Researcher: The surface to be covered is a helical face of the bacterial flagellar protein FliJ, where hydrophobic side chains lie among arginines and lysines. The binder is a 68-residue helical minibinder.

Target sequence: MKKFRLQTALKVRERLEKLYQKALAQEVQIYQKLLDQRQVLHESRAENGSALDNSKQHGFTMPQLQVRDRFEQRLQYLIEISDEQIQQQAQMVEVKQQELIGATQKKRVLEILQEKQEREEREIEEREEGMEADEIAQNLWRRPPVT

Starting binder: SSDEDFDELLDLLDEEEITEEELAKLEMIEELMDEVEAEPGDDDDDADLEKIEAMVDKVFDKIIAKDD

Structure prediction before any mutation:
């Protein structure tokens, strides 16, 4: 069996592809963490809104209103920062996706050549098996009798 | 476009043999990749990956340049 002439090169490209896959997965994990953090901020804003509605029913003091207003302003500011971080991270994910696509294309060139070599070796082997079978049949047919 | 570059690279690599020197360089690159895989997640991972890819591309450029 003949080895693929670029086998080591293919192995290196496969390993590079896997490293780019890991790099992309890491950026996706950061992206997911940022989304989770943003969800916590939205939940806190919903809780503050509910607490304000309850205060309207039972009355509240001006200091209590001021605390809730400052908290709402702080949450709004943090949500804006979170949205900026998410947008920046989405761009990094896109960069890593494009890098992975490039690595996959470079590997694919070698896979096509490997597949071509495997087909050519199988075709040669099938021809040789057919020729060997024909030789055996002819030798049995032409075998002289013992006199 | 990338389709034209792909087909040209395919044709060039289809005709070339790899030398023992080129094979040894690829094997050395595999050792560097082992080190990168052992230290995931530090700030140098992107720089290490880019450097390794450049080393691999340089070996490929040498392989296809033999006809020139």
């Amino acid at each position: 069996m003949k080895k693929f002439r670029l086998q080591t090169a293919l192995k290196v490209r496969e390993r590079l592809e896997k490293l780019y896959q890991k790099a992309l997965a890491q950026e996706v994990q950061i992206y997911q963490k940022l989304l989770d953090q943003r969800q916590v901020l939205h939940e806190s804003r919903a809780e503050n809104g509910s607490a304000l509605d309850n205060s309207k029913q039972h009355g509240f003091t001006m200091p209590q209103l001021q605390v809730r207003d400052r908290f709402e302003q702080r949450l709004q500011y943090l949500i804006e920062i979170s949205d900026e971080q998410i947008q920046q991270q989405a761009q990094m994910v896109e960069v890593k996706q494009q890098e992975l696509i490039g690595a996959t294309q470079k590997k694919r060139v070698l896979e096509i050549l490997q597949e071509k070599q495997e087909r050519e070796e199988r075709e040669i082997e099938e021809r040789e098996e057919g020729m060997e079978a024909d030789e055996i049949a002819q030798n049995l047919w032409r075998r002289p009798p013992v006199t | 476009s990338s389709d034209e570059d792909f087909d040209e690279l395919l044709d060039l690599l289809d005709e070339e043999e790899i030398t023992e020197e080129e094979l040894a360089k690829l094997e050395m690159i595999e050792e560097l990749m082992d080190e990168v895989e052992a230290e995931p997640g530090d700030d140098d991972d992107d720089a290490d990956l880019e450097k390794i890819e450049a080393m691999v591309d340089k070996v490929f450029d040498k392989i296809i340049a033999k006809d020139d």

Modeller: The structures and binding effects discussed here are all computed, not measured. The starting design is the current lead, against which each variant is compared until one replaces it.

Researcher: Binder Phe60, in helix 3, rests against the target's Ala9, Arg13 and Leu110. Would I regret ordering Phe60Val?

Modeller: Probably; predicted binding gets worse. The variant has no reliable docked position. Valine is likely too small to fill the ring's space.

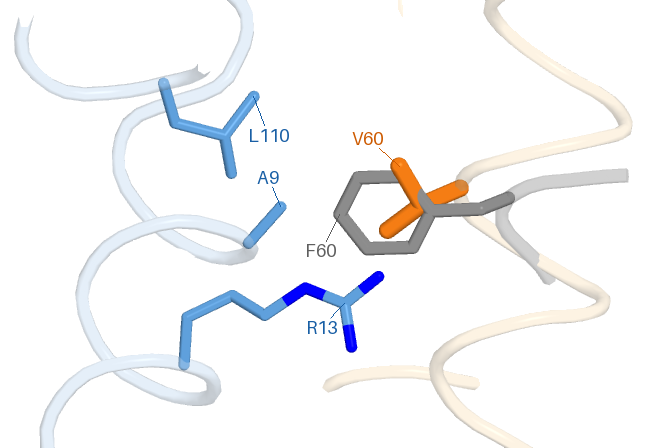
Phe60Val beside target Ala9, Arg13 and Leu110, with the old side chain gray, the new one orange and target residues blue. These views use one predicted model apiece and draw its polar contacts as dashes; only those that persist from model to model count as bonds in the text.

Researcher: Leu13, in binder helix 1, makes a backbone hydrogen bond to target Arg5. Does Leu13Arg undermine what the current lead does well?

Modeller: Yes, predicted binding falls sharply, and the placement becomes uncertain. A backbone bond doesn't explain that, but a positive charge may sit badly near the target's basic and hydrophobic residues.

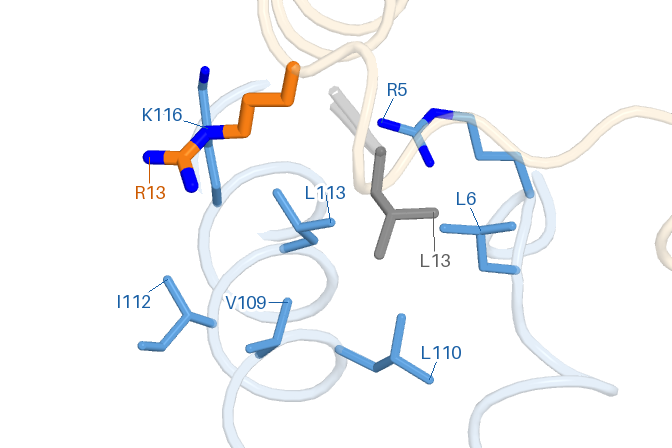
Leu13Arg overlaid on the earlier pose, near target Arg5, Leu6 and Leu113.

Researcher: Binder Met33, in helix 2, touches target Arg15 and Leu16, while Leu49, in helix 3, touches target Leu19 and Tyr20. Does Met33Val+Leu49Val bind more tightly or more loosely?

Modeller: Much more loosely, by prediction, with no dependable pose. Both swaps shorten a hydrophobic side chain, but this variant can't apportion the blame.

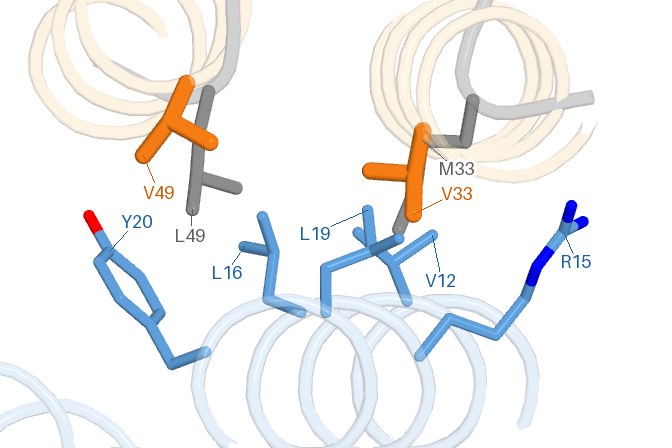
Met33Val+Leu49Val overlaid on the earlier pose, with target Arg15, Leu16, Leu19 and Tyr20.

Researcher: Take binder Leu13 again, with its backbone bond to target Arg5. Does Leu13Phe retain, exceed or fall short of the current lead's binding?

Modeller: It is predicted to fall far short, and its docking is unresolved. Phenylalanine keeps the position hydrophobic, so I infer that shape matters too.

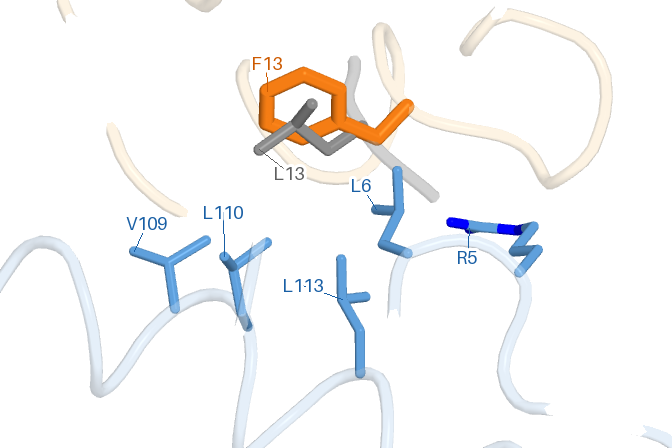
Leu13Phe overlaid on the earlier pose, near target Leu6, Val109 and Leu113.

Researcher: Asp46, in binder helix 3, forms a salt bridge with target Lys96 but lies near the like charge of target Glu27. Binder Phe60 covers target Ala9, Arg13 and Leu110. Does Asp46Arg+Phe60His reduce affinity?

Modeller: Yes, computed affinity drops greatly, leaving no trustworthy contacts to read. Arginine would forfeit the salt bridge and histidine makes the ring more polar; either could be responsible.

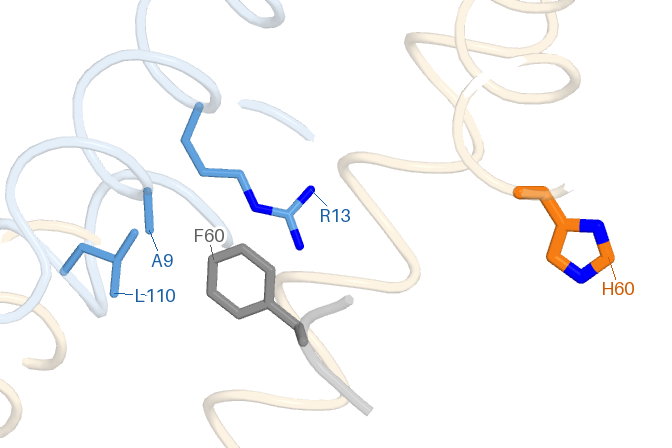
The Phe60His swap overlaid on the earlier pose, with target Ala9, Arg13 and Leu110.

Researcher: Binder Leu13 has that backbone bond to target Arg5, and Gly41, in a binder loop, only grazes target Gln26. Does Leu13Val+Gly41Asn improve binding?

Modeller: No, predicted binding declines, and no pose is convincing. The swaps aren't separated, though the result is consistent with position 13 preferring leucine's shape.

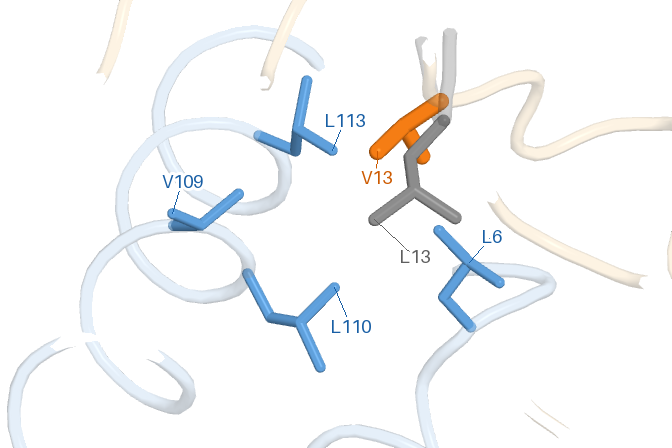
The Leu13Val swap near target Leu6, Val109, Leu110 and Leu113.

Researcher: Would I regret Met33Val alone, where the binder's methionine lies along target Arg15 and Leu16?

Modeller: Probably; modelled binding weakens, and the docking is unsure. Valine presumably lacks methionine's flexible reach, and branching next to the backbone suits a helix less well.

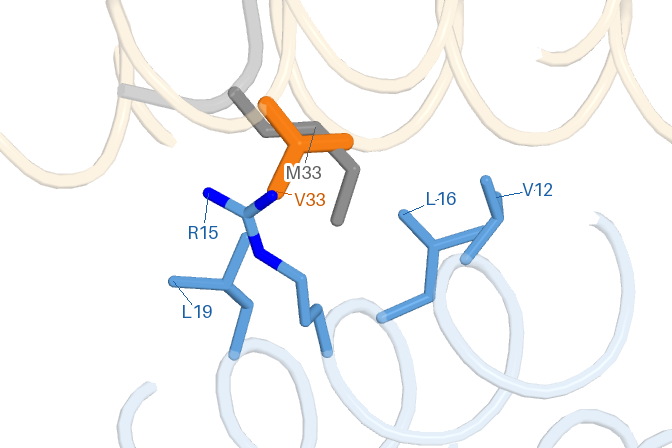
Met33Val with target Val12, Arg15, Leu16 and Leu19.

Researcher: Does Phe60His by itself undermine the current lead? The binder's ring there meets target Ala9, Arg13 and Leu110.

Modeller: Yes, severely, in the prediction, and no clear pose emerges. This swap suffices for a large loss without Asp46Arg. With valine also worse, the site seems to want both bulk and hydrophobicity.

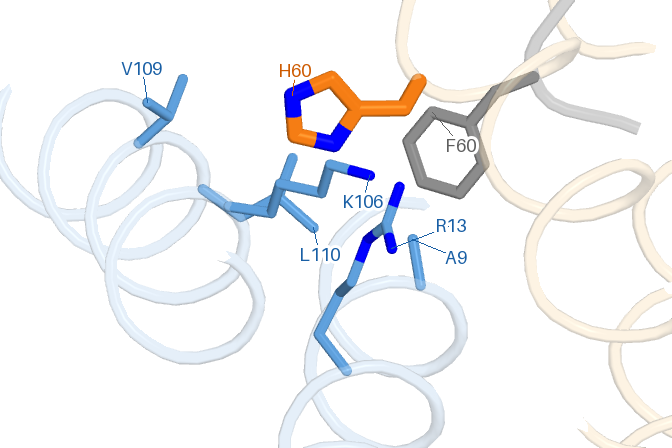
Phe60His with target Ala9, Arg13 and Leu110.

Researcher: And Leu49Val alone, where the binder's leucine leans on target Leu19 and Tyr20: tighter or looser?

Modeller: Far looser, as computed, with its placement in doubt. Valine may be too short to reach that pair. Each half of the earlier double swap is therefore unfavorable on its own.

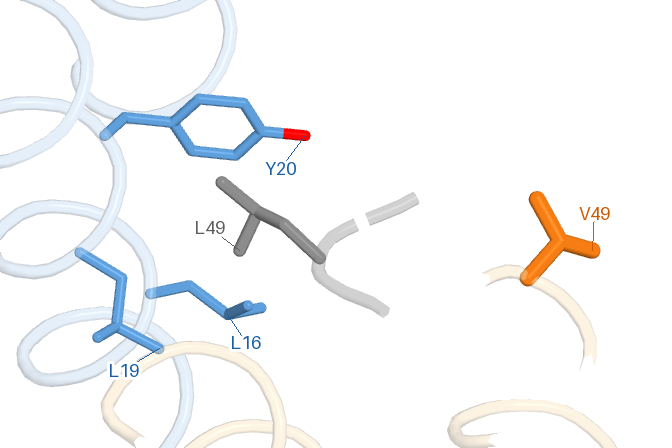
Leu49Val overlaid on the earlier pose, with target Leu16, Leu19 and Tyr20.

Researcher: Asp14, in binder helix 1, has salt bridges with target Arg5 and Lys116, a backbone hydrogen bond to Arg5 and contact with Leu113. Does Asp14Leu retain, exceed or fall short of the current lead?

Modeller: Its predicted binding falls well short, by a large margin, without a credible pose. Leucine can't pair with positive charges, and any extra hydrophobic contact apparently fails to compensate.

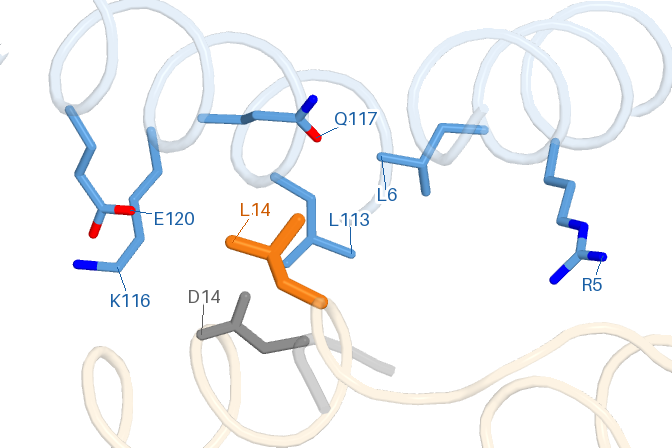
Asp14Leu near target Arg5, Leu113 and Lys116.

Researcher: Glu53, in binder helix 3, lies against target Tyr20, hydrogen-bonds to it and forms a salt bridge with target Lys106. Does Glu53Asp reduce affinity?

Modeller: No, it raises predicted affinity and becomes the current lead. Aspartate keeps those interactions and adds a salt bridge to target Arg13. The shorter side chain probably holds its charge where both basic residues can share it.

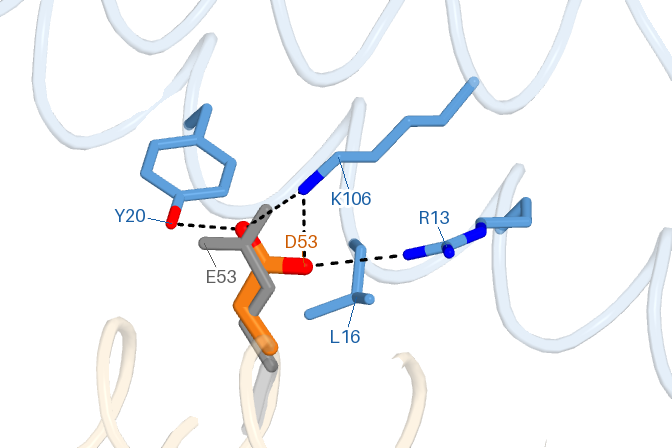
Glu53Asp with target Arg13, Tyr20 and Lys106.

Researcher: Leu10, in binder helix 1, touches target Val109, Ile112 and Leu113. Leu26, in helix 2, touches target Thr8 and Ala9. Does Leu10Ile+Leu26Phe improve on the current lead?

Modeller: Yes, predicted binding improves, so both swaps join Asp53 in the current lead. Ile10 keeps target Ile112 and Leu113 but leaves Val109, while Phe26 keeps Thr8 and Ala9.

Elsewhere, binder Phe6 trades target Ile112 for Gln105, binder Asp53 gains target Leu16, and binder Val56 loses target Val12. Binder Asp14 loses its backbone bond to target Arg5 and nears the like charge of Glu120. The binder may seat better overall, but these mixed changes don't explain the gain, and neither swap can claim it alone.

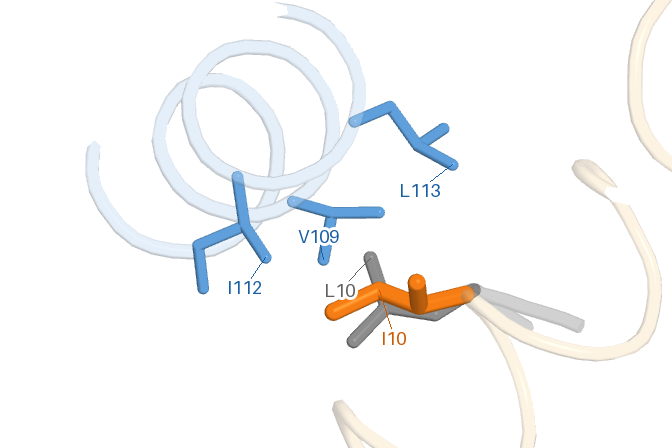
The Leu10Ile swap with target Val109, Ile112 and Leu113.

Researcher: Binder Leu49 still rests on target Leu19 and Tyr20. Would I regret ordering Leu49Arg?

Modeller: No, it improves predicted binding and is carried into the current lead. Arginine keeps both contacts and adds a salt bridge to target Glu99; binder Glu20 also gains one with target Arg5. Arginine's long hydrocarbon stem can likely stand in for leucine, as valine could not, while its tip reaches the acid.

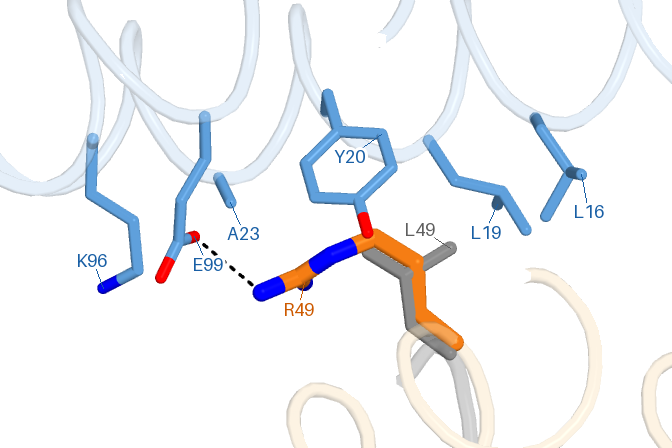
Leu49Arg with target Leu19, Tyr20 and Glu99.

Researcher: Binder Arg49 now spans target Leu19, Tyr20 and Glu99. Does Arg49Ile undermine that?

Modeller: Yes, binding is predicted to weaken, so arginine stays. Isoleucine still touches target Leu19 and Tyr20 but can't pair with Glu99. Binder Asp11 and Glu20 lose salt bridges to target Lys116 and Arg5, binder Leu23 leaves Arg5, and binder Asp46 nears target Glu27. Binder Ile10 regains target Val109, but the lost charge pairs plausibly matter more.

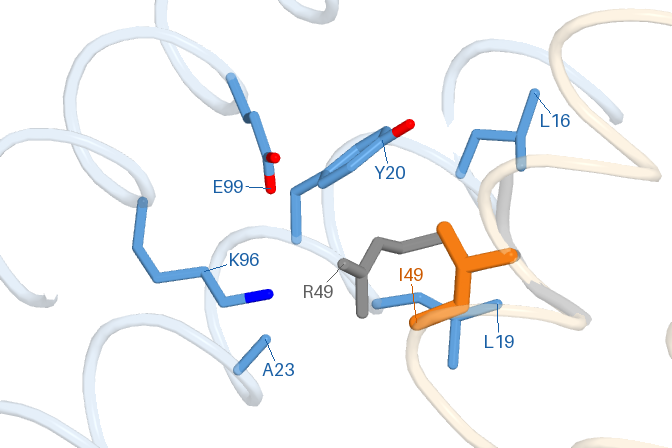
Arg49Ile with target Leu19, Tyr20 and Glu99.

Researcher: In the current lead, binder Phe26 covers target Leu6, Thr8 and Ala9. Is Phe26Ile tighter or looser?

Modeller: The prediction is much looser, with no settled pose. Leucine served here earlier, so a ring isn't essential; isoleucine's branching near the backbone may fit this spot poorly.

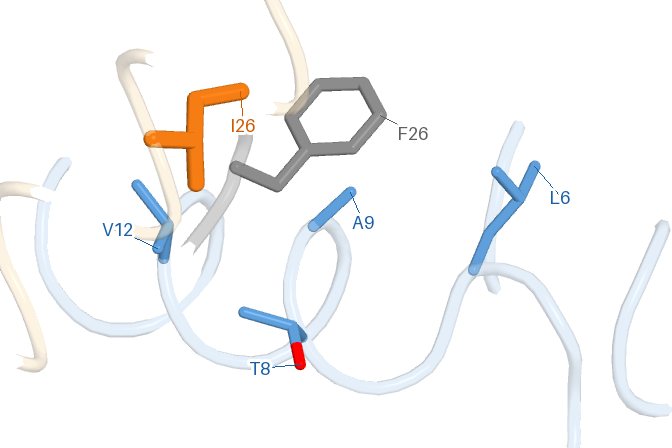
Phe26Ile with target Leu6, Thr8 and Ala9.

Researcher: Neither Asp44, in a binder loop, nor Lys51, in helix 3, touches the target consistently. Does Asp44Lys+Lys51Glu retain, exceed or fall short of the current lead?

Modeller: It falls far short in predicted binding, and can't be placed reliably. Interface contacts don't explain this. The charge reversals might disturb the binder's own fold, but their effects aren't separable.

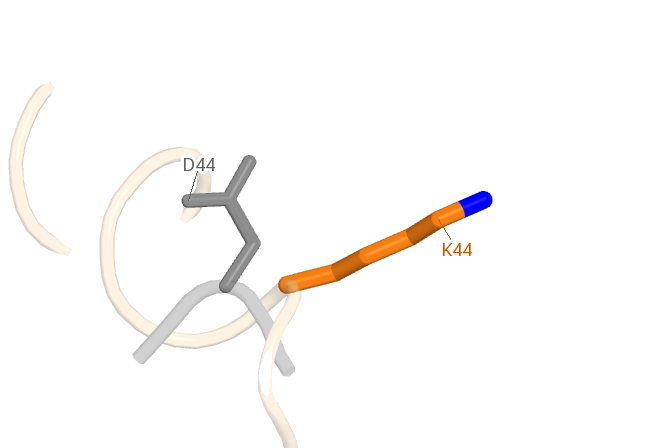
The Asp44Lys swap overlaid on the earlier pose, with no target residue close enough to draw.

Researcher: Glu16, in a binder loop, also has no lasting target contact. Does Glu16Ser reduce affinity?

Modeller: No, computed affinity stays about the same, and the swap isn't kept. Serine makes no lasting contact either, so this position probably contributes little.

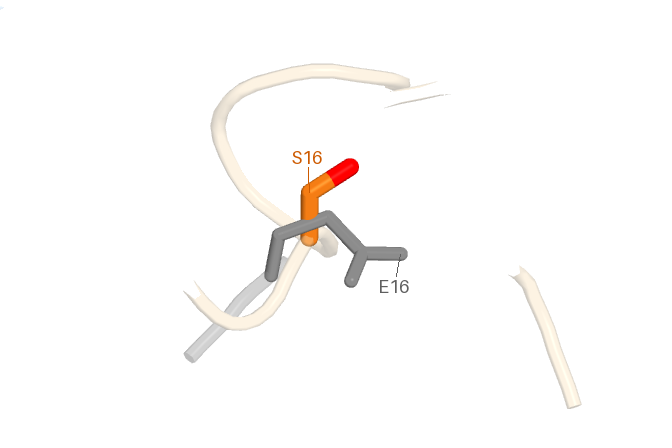
Glu16Ser, with no target residue close enough to draw.

Researcher: Which design comes out best overall?

Modeller: The one carrying Leu10Ile+Leu26Phe+Leu49Arg+Glu53Asp. It is predicted to bind far better than the start, with a confidently modelled interface.

Final binder: SSDEDFDELIDLLDEEEITEEELAKFEMIEELMDEVEAEPGDDDDDADREKIDAMVDKVFDKIIAKDD

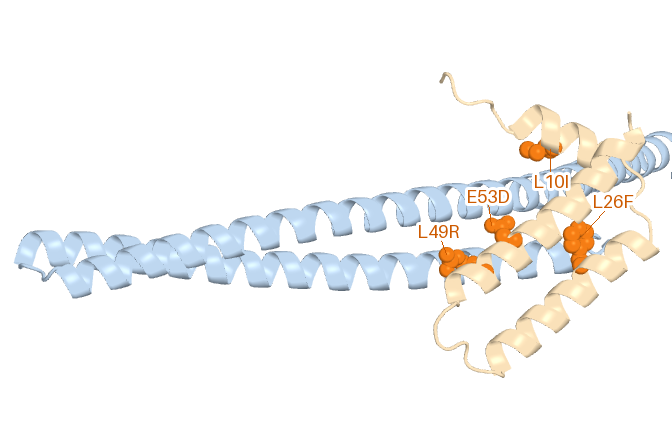
The final complex, with the target pale blue, the binder pale orange and side chains that differ from the start as orange spheres.

Researcher: What does this target want from a binder?

Modeller: The predictions favor well-fitted hydrophobic side chains bordered by matching charges. In binder helix 1, Phe6, Leu9, Ile10 and Leu13 cover the patch around target Val109, Ile112 and Leu113. Binder Phe26 and Phe60 meet target Leu6 and Ala9, and binder Met33 reaches target Val12, Arg15 and Leu16.

They favor acids facing the target's basic residues: binder Asp14 toward Lys116, Glu30, Asp34 and Glu37 toward Arg15, and Asp53 and Asp57 toward Arg13 and Lys106. Of these, only positions 14 and 53 are probed by swaps. Binder position 49 does best with arginine, lying across target Leu19 and Tyr20 to reach Glu99.

In the binder, they argue against valine at 33, 49 or 60, isoleucine at 26, histidine at 60, arginine or phenylalanine at 13, and leucine in place of the acid at 14. Reversing the charges at 44 and 51 together is also disfavored, even though neither holds the target directly.